The starting design was a 113-residue nanobody that set all three of its CDR loops against a largely helical face of its target, a DUF4180 domain-containing protein from Paenibacillus. Every structure and outcome described here was computed, and none was measured in an assay.

Target sequence: MKENTKLNTQTVKNLIWNEMNGFYEVESTKQQTLEFEKHLDSIPVQDYALVIDATKLKTFKPEILPILEYAYGFYRRFKIVIIIEPEFVSAGIQLKRIAKKVPDCNVQFMKTEEEAKILLRQEGWNV

Starting design: EVQLVESGGGVVQPGGSLRLSCVASRIGYILFKIAWYRQTPGNQRDWLATIHMFEGTKYADSVKGRFTVSRDNAKNTVYLQMNSLRPEDTALYYCRDAKYDYWGQGTLVTVSS

Here is the predicted structure of the unmutated complex.
Amino acid sequence: MKENTKLNTQTVKNLIWNEMNGFYEVESTKQQTLEFEKHLDSIPVQDYALVIDATKLKTFKPEILPILEYAYGFYRRFKIVIIIEPEFVSAGIQLKRIAKKVPDCNVQFMKTEEEAKILLRQEGWNV
Amino acid sequence: EVQLVESGGGVVQPGGSLRLSCVASRIGYILFKIAWYRQTPGNQRDWLATIHMFEGTKYADSVKGRFTVSRDNAKNTVYLQMNSLRPEDTALYYCRDAKYDYWGQGTLVTVSS
Repeated sequence: MKENTKLNTQTVKNLIWNEMNGFYEVESTKQQTLEFEKHLDSIPVQDYALVIDATKLKTFKPEILPILEYAYGFYRRFKIVIIIEPEFVSAGIQLKRIAKKVPDCNVQFMKTEEEAKILLRQEGWNV
Repeated sequence: EVQLVESGGGVVQPGGSLRLSCVASRIGYILFKIAWYRQTPGNQRDWLATIHMFEGTKYADSVKGRFTVSRDNAKNTVYLQMNSLRPEDTALYYCRDAKYDYWGQGTLVTVSS
């Protein structure tokens, strides 16, 4: 994956912090999404928080939208899911539209990294 | 809420063929992972086949080679093609959205002389 999703490894227990930036290739995005889902089978995901920093996310191909919708579906396994909103308005609209399609979607949108950290601290994460 | 609807069941002679369809009630609902099951009276539902939008298909040994699961993205429909049908295939057939655990009402297939 070239200009793609990067997983930012954090030292905080039971927290996955991922950055979404750059332009996404459909096949590599699909593969990374499936690999991430498989990885969740090996951890106590119900005790985990997921943060997706989408602040630098640009627009993406229409073919990416179903992959994101698929991902939102399995994000429901996490205790907390936060997406930090993109600066680009069109990308933010797309992400929020996907959340409305997913049954019982647990994604919370925050405007800033600090807002995300405040919520995580309230829930017991040392961030 | 989302409801899955099976169709295409009916009566067919041994050796015959039948194609079942599975659709969602909500427009734009994506069928990411659909599994077909069947049930005879007094028994639990038996898994037959699964189609995953991104990973492909899997089959139970009992139907491998005779049943084929497929999807038509334009119609947002999943199919179960059943060939070389036997009296033992007589059952109520269900589709299940395995991602969100929704079930259809079932469609009856009867294979008899």

Residues are numbered sequentially along each chain, not by an antibody scheme, and mutations always refer to the binder.

The interface centred on target Y70. From CDR1, binder I30 and F32 lay against target P66 and E69, with F32 also reaching Y70. From CDR2, binder H52 hydrogen-bonded to that tyrosine, binder F54 spread across target K30, L34, I67 and Y70, and binder E55 rested on target L34. From CDR3, binder K99 met target Y70 and G73, binder Y100 covered target G73, R76 and P103, and binder Y102 leaned on the same proline.

## Design 1

With R to N at position 26, F to E at position 32 and Y to R at position 100 included, the binder was predicted to fall far behind the running best, then the starting design. No reliable pose emerged. Binder R26 had only grazed target K101, so the lost rings were likelier causes: the new glutamate would have faced target E69 and the new arginine target R76, both pairings of like charges.

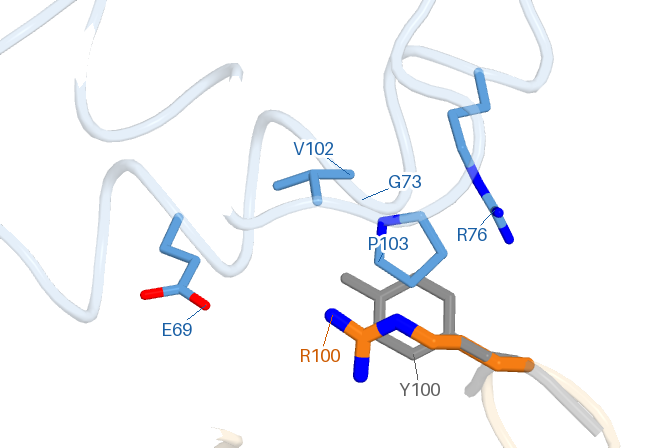
Y to R at position 100, laid onto the earlier pose near target G73, R76 and P103, with the old side chain gray, the new one orange and target residues blue. In every panel, a dashed line is a polar contact in that particular model; the text counts only contacts that most of the models share.

## Design 2

G to T at position 28 and E to Q at position 55 seemed to hurt predicted binding. Binder T28 brushed target K101, where glycine had made no steady contact, and binder Q55 rested on target L34 as glutamate had. Neighbouring binder F54, however, lost its contact with that leucine, which may have cost more than the threonine added.

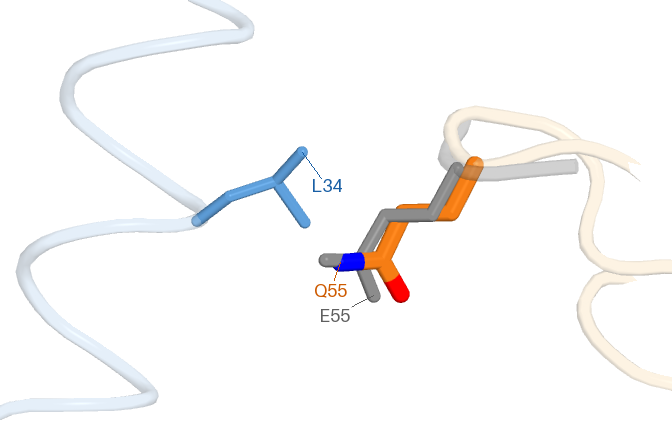
E to Q at position 55, beside target L34.

## Design 3

The binder with I to G at position 30, K to F at position 99 and Y to L at position 100 was predicted to underperform the running best by a wide margin. It could not be placed with confidence. The mutations removed a side chain from target P66 and E69, a hydrogen bond donor from target Y70, and a ring from target R76 and P103. Their separate costs could not be told apart here.

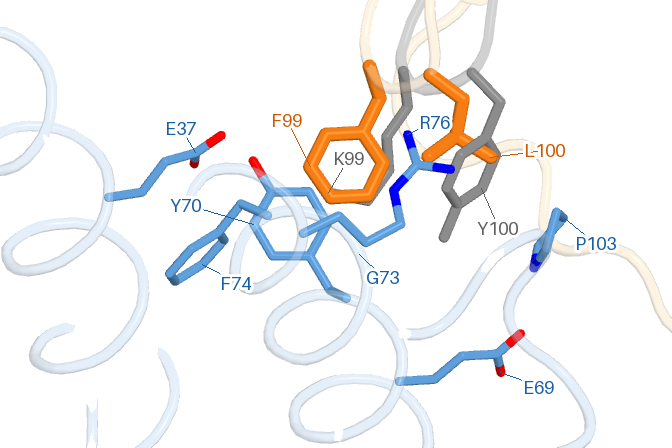
K to F at position 99 and Y to L at position 100, near target Y70, G73, R76 and P103.

## Design 4

When it carried F to L at position 54, E to D at position 55 and Y to K at position 102, the binder was expected to bind far less well than the running best. Its pose was uncertain. Smaller CDR2 side chains may have left the patch around target L34 poorly covered, while lysine offered target P103 no flat face.

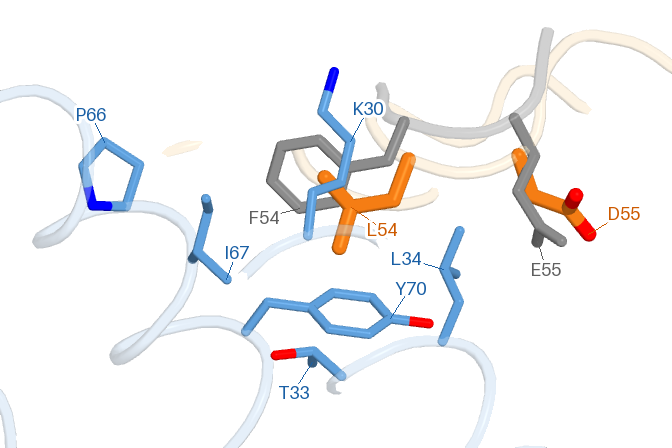
F to L at position 54 and E to D at position 55, near target K30, L34, I67 and Y70.

## Design 5

F to Y at position 32, Y to F at position 100 and Y to A at position 102 appeared to damage modelled binding severely. No dependable complex was obtained. The first two mutations merely added a hydroxyl near target P66 and Y70 and removed one near target R76, whereas alanine deleted the whole ring beside target P103. Any of the three could have contributed.

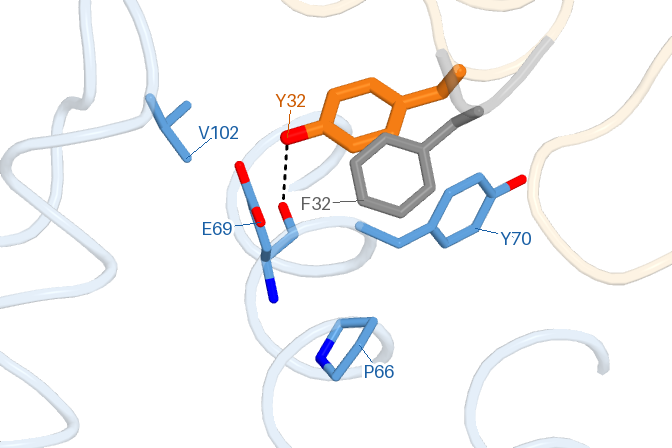
F to Y at position 32, near target P66, E69 and Y70.

## Design 6

The binder with F to I at position 32, H to I at position 52 and K to I at position 99 trailed the running best badly in predicted binding. It found no convincing pose. All three original residues had touched target Y70, two through hydrogen bonds. Short, branched isoleucines probably could not rebuild that enclosure.

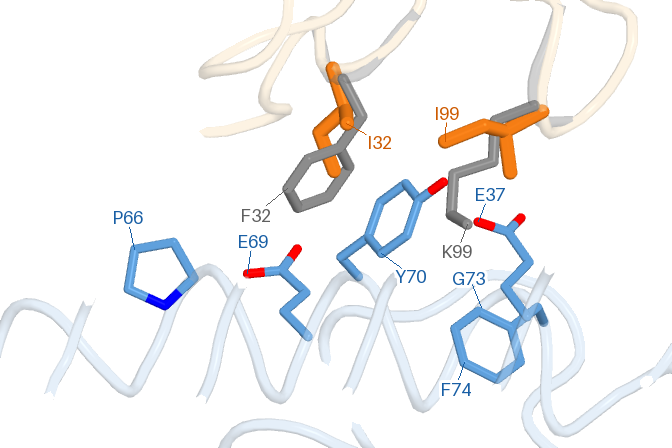
K to I at position 99 and F to I at position 32, laid onto the earlier pose near target P66, Y70 and G73.

## Design 7

With F to P at position 54 and Y to L at position 102 in place, the binder was predicted to be much weaker than the running best. Its placement remained unresolved. Proline restricts the backbone and seemed too small to span target L34, I67 and Y70 as phenylalanine had, and target P103 lost an aromatic partner as well.

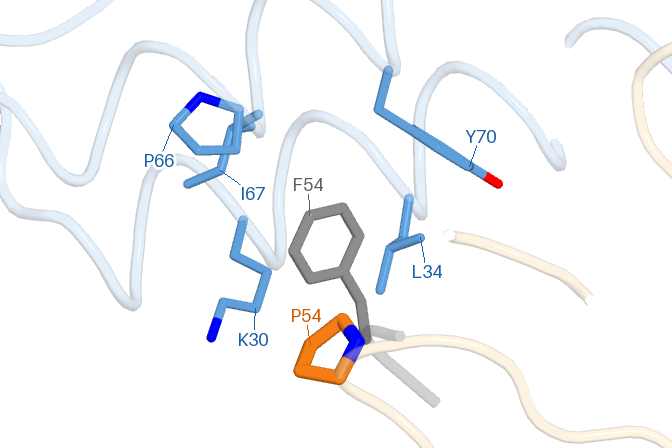
F to P at position 54, laid onto the earlier pose near target L34, I67 and Y70.

## Design 8

R to Q at position 26 and Y to H at position 102 looked very harmful to computed binding. There was no trustworthy pose, and the modest former contacts, a glancing one with target K101 and a ring against target P103, did not readily explain so large a loss.

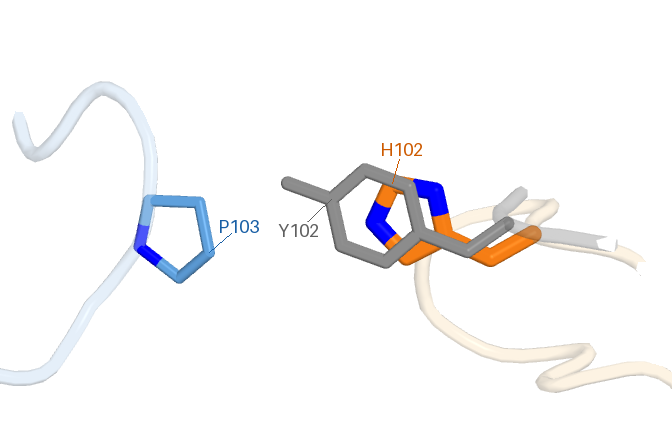
Y to H at position 102, beside target P103.

## Design 9

The binder with F to R at position 32 and E to D at position 55 was expected to underperform the running best greatly. No clear binding mode appeared. Arginine could in principle have paired with target E69, but was probably a poor substitute for a nonpolar ring against target P66 and Y70. Aspartate also had less reach toward target L34.

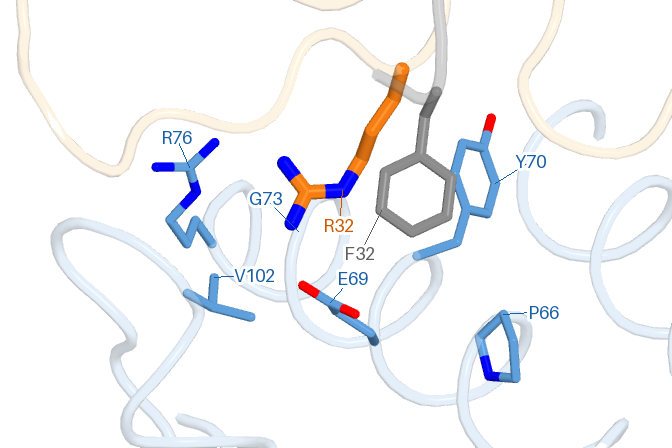
F to R at position 32, near target P66, E69 and Y70.

## Design 10

With H to I at position 52 and K to F at position 99 included, the binder was predicted to track the running best closely. Binder I52 made no steady contact, giving up the histidine's packing and hydrogen bond with target Y70. Binder F99 lost the lysine's bond to the backbone of target Y70, but stayed against Y70 and G73 and reached target F74. Binder F54 also gained target P66, and binder Y100 gained target V102. Added nonpolar contact apparently offset the lost bonds, and the mutations were not kept.

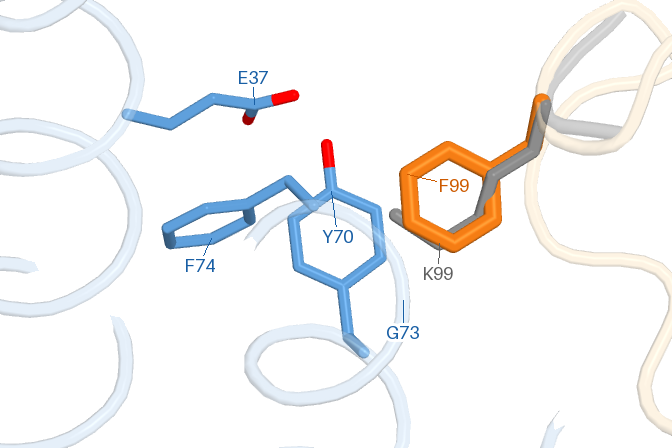
K to F at position 99, near target E37, Y70, G73 and F74.

## Design 11

F to Y at position 54 and K to D at position 99 seemed to weaken predicted binding sharply. The complex could not be modelled reliably. Aspartate could not donate the lysine's hydrogen bond to target Y70 and would have put negative charge near target E37. The tyrosine's hydroxyl may also have been unwelcome around target L34 and I67.

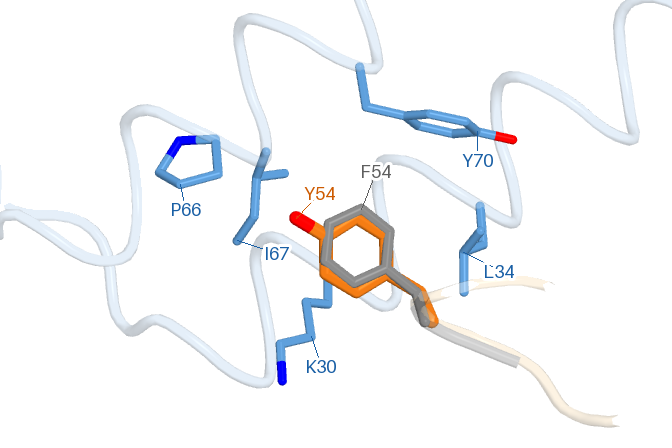
F to Y at position 54, near target K30, L34, I67 and Y70.

## Design 12

The binder with F to Q at position 32 and K to G at position 99 fell far short of the running best in modelled binding. Its orientation was undetermined. Both original side chains had lain against target Y70, and a polar amide and a glycine presumably left much of that residue uncovered.

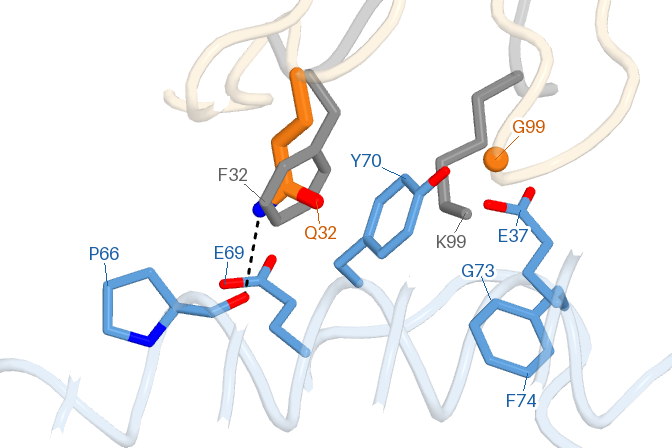
F to Q at position 32 and K to G at position 99, near target P66, E69, Y70 and G73.

## Design 13

When it carried H to L at position 52 and Y to R at position 100, the binder was predicted to lag far behind the running best. No credible pose was found. Leucine could not keep the hydrogen bond to target Y70, but design 10 had absorbed that loss. Suspicion therefore fell more on the arginine, which replaced a broad ring with a positive charge beside target R76.

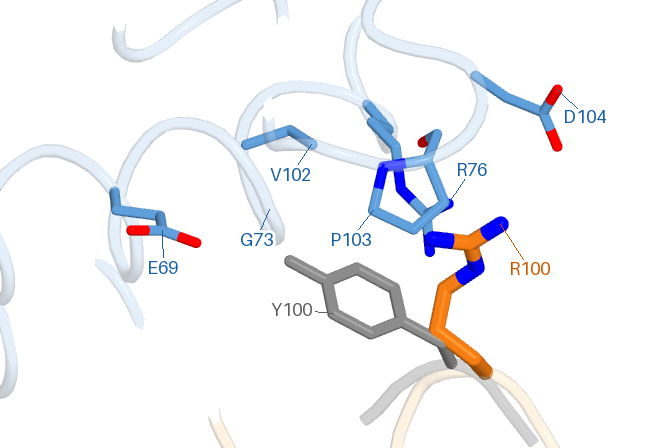
Y to R at position 100, laid onto the earlier pose near target R76, P103 and D104.

## Design 14

R to V at position 26, F to V at position 32 and Y to L at position 100 appeared to cut computed binding drastically. The new contacts could not be established. Valine and leucine offered nonpolar surface to target Y70 and P103 respectively, so the result suggested that the size and flatness of the original rings mattered too.

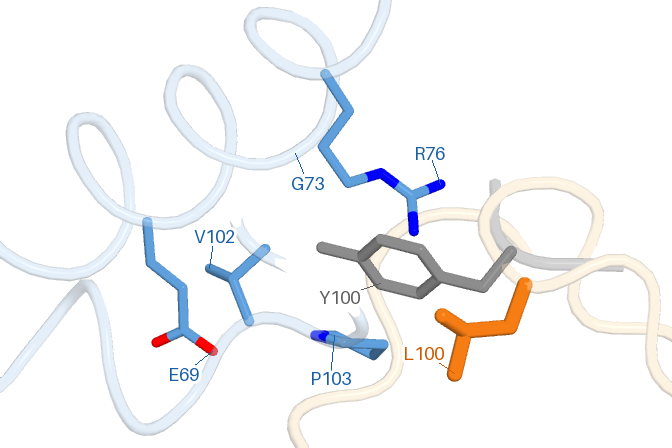
Y to L at position 100, laid onto the earlier pose near target G73, R76 and P103.

## Design 15

The binder with I to N at position 30 and Y to P at position 102 was expected to bind much more weakly than the running best. It had no well-defined pose. Asparagine put a polar group where isoleucine had met target P66 and E69, while proline removed the aromatic contact with target P103 and may have distorted CDR3.

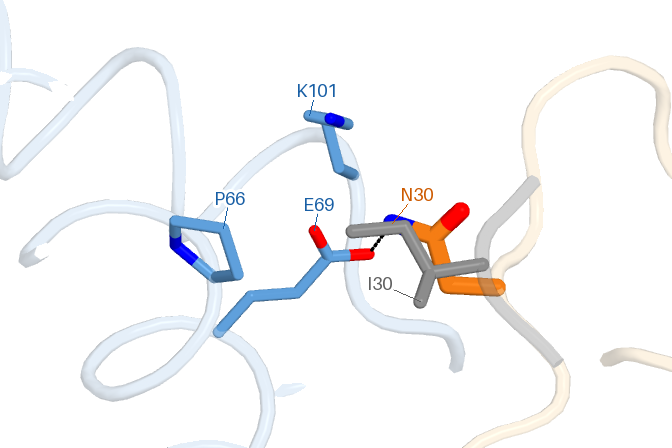
I to N at position 30, near target P66, E69 and K101.

## Design 16

With H to F at position 52, Y to G at position 100 and Y to R at position 102 in place, the binder was predicted to perform far below the running best. Its position on the target was doubtful. Both tyrosines around target P103 were gone, along with the histidine's bond to target Y70, which plausibly loosened two parts of the interface at once.

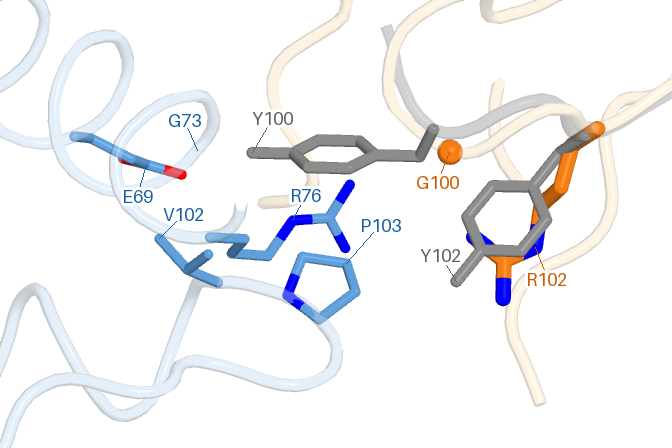
Y to G at position 100 and Y to R at position 102, laid onto the earlier pose near target R76 and P103.

## Design 17

E to G at position 55 and K to L at position 99 seemed to help predicted binding, and this design replaced the starting one as the running best. Binder L99 gave up the hydrogen bond to target Y70, but nestled against target Y70, G73 and F74 and bonded through its own backbone to target R76. Binder G55 only skimmed target L34, which binder H52 now touched. Binder F54 gained target P66, and binder K33 formed a salt bridge with target E37.

Leucine plausibly suited the nonpolar space beside target G73, and removing binder E55 may have eased repulsion from target E37. Neither mutation was tested alone.

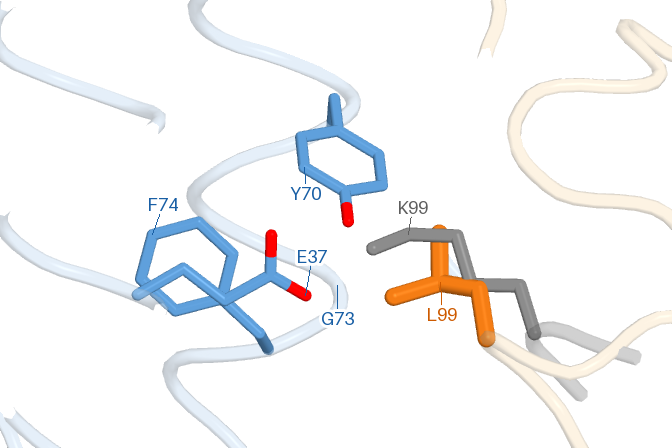
K to L at position 99, near target E37, Y70, G73 and F74.

## Design 18

The binder with G to T at position 28, Y to F at position 29 and G to Q at position 55 was predicted to outbind the running best, and all three mutations were carried forward. Binder F29 settled against target P103, whereas the tyrosine had held no steady contact, and binder Q55 restored packing against target L34. Binder T28 had no lasting partner. The salt bridge from binder K33 and the contact of binder H52 with target L34 both lapsed.

Binder T28 and Q55 had fared worse in design 2, so the gain may have come from F29 or depended on the new setting, which included L99.

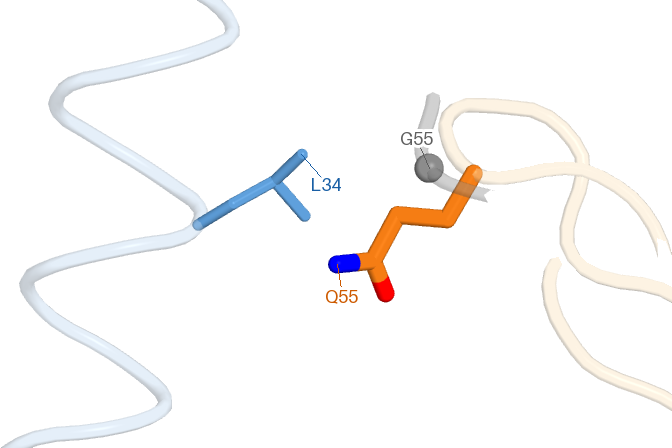
G to Q at position 55, beside target L34.

## Design 19

With I to G at position 30 and G to P at position 56 included, the binder was expected to outbind the running best, and it took that place. Binder I30 had by then been only grazing target E69, and the glycine hydrogen-bonded to that residue through its backbone. Binder T28 now lay against target K101 and bonded to its backbone, and the bridge between binder K33 and target E37 returned.

Glycine may have let CDR1 settle closer. Binder P56, like the glycine before it, made no steady contact, so any contribution was probably indirect, perhaps a stiffer CDR2. The same mutation at position 30 had been part of design 3, a reminder that a combination's fate need not apply to each member.

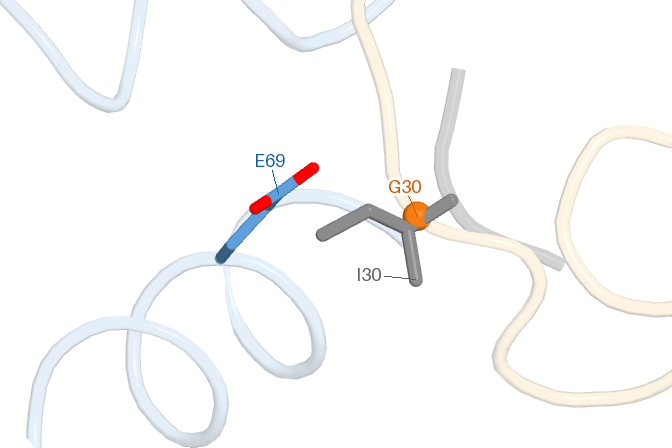
I to G at position 30, beside target E69.

## The resulting interface

Design 19 was the best overall, with predicted binding far better than that of the starting design. It carried the new residues T28, F29, G30, Q55, P56 and L99, and its interface was modelled with confidence.

Final design: EVQLVESGGGVVQPGGSLRLSCVASRITFGLFKIAWYRQTPGNQRDWLATIHMFQPTKYADSVKGRFTVSRDNAKNTVYLQMNSLRPEDTALYYCRDALYDYWGQGTLVTVSS

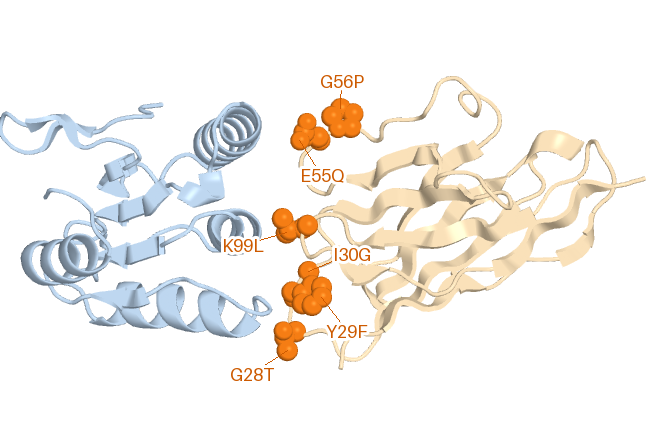
The whole final complex, with the target pale blue, the binder pale orange and side chains that differ from the start as orange spheres.

The predictions favored a binder that enclosed target Y70 with aromatic and nonpolar side chains: phenylalanines at positions 32 and 54, and a leucine at position 99 reaching target F74. Binder H52 added a hydrogen bond, though its loss was tolerated alongside F99. A second aromatic group, binder F29, Y100 and Y102, gathered around target P103. At the edges, the favored arrangement had glycine at position 30 offering its backbone to target E69, threonine at 28 meeting target K101, lysine at 33 pairing with target E37, and neutral glutamine at 55 covering target L34.

Every design that altered binder F32, F54, Y100 or Y102 fared far worse, although always with other mutations present. The predictions thus argued against shrinking those rings or replacing them with charged groups, especially charges matching nearby target E69 or R76, and favored keeping the aromatic core while adjusting the residues around it.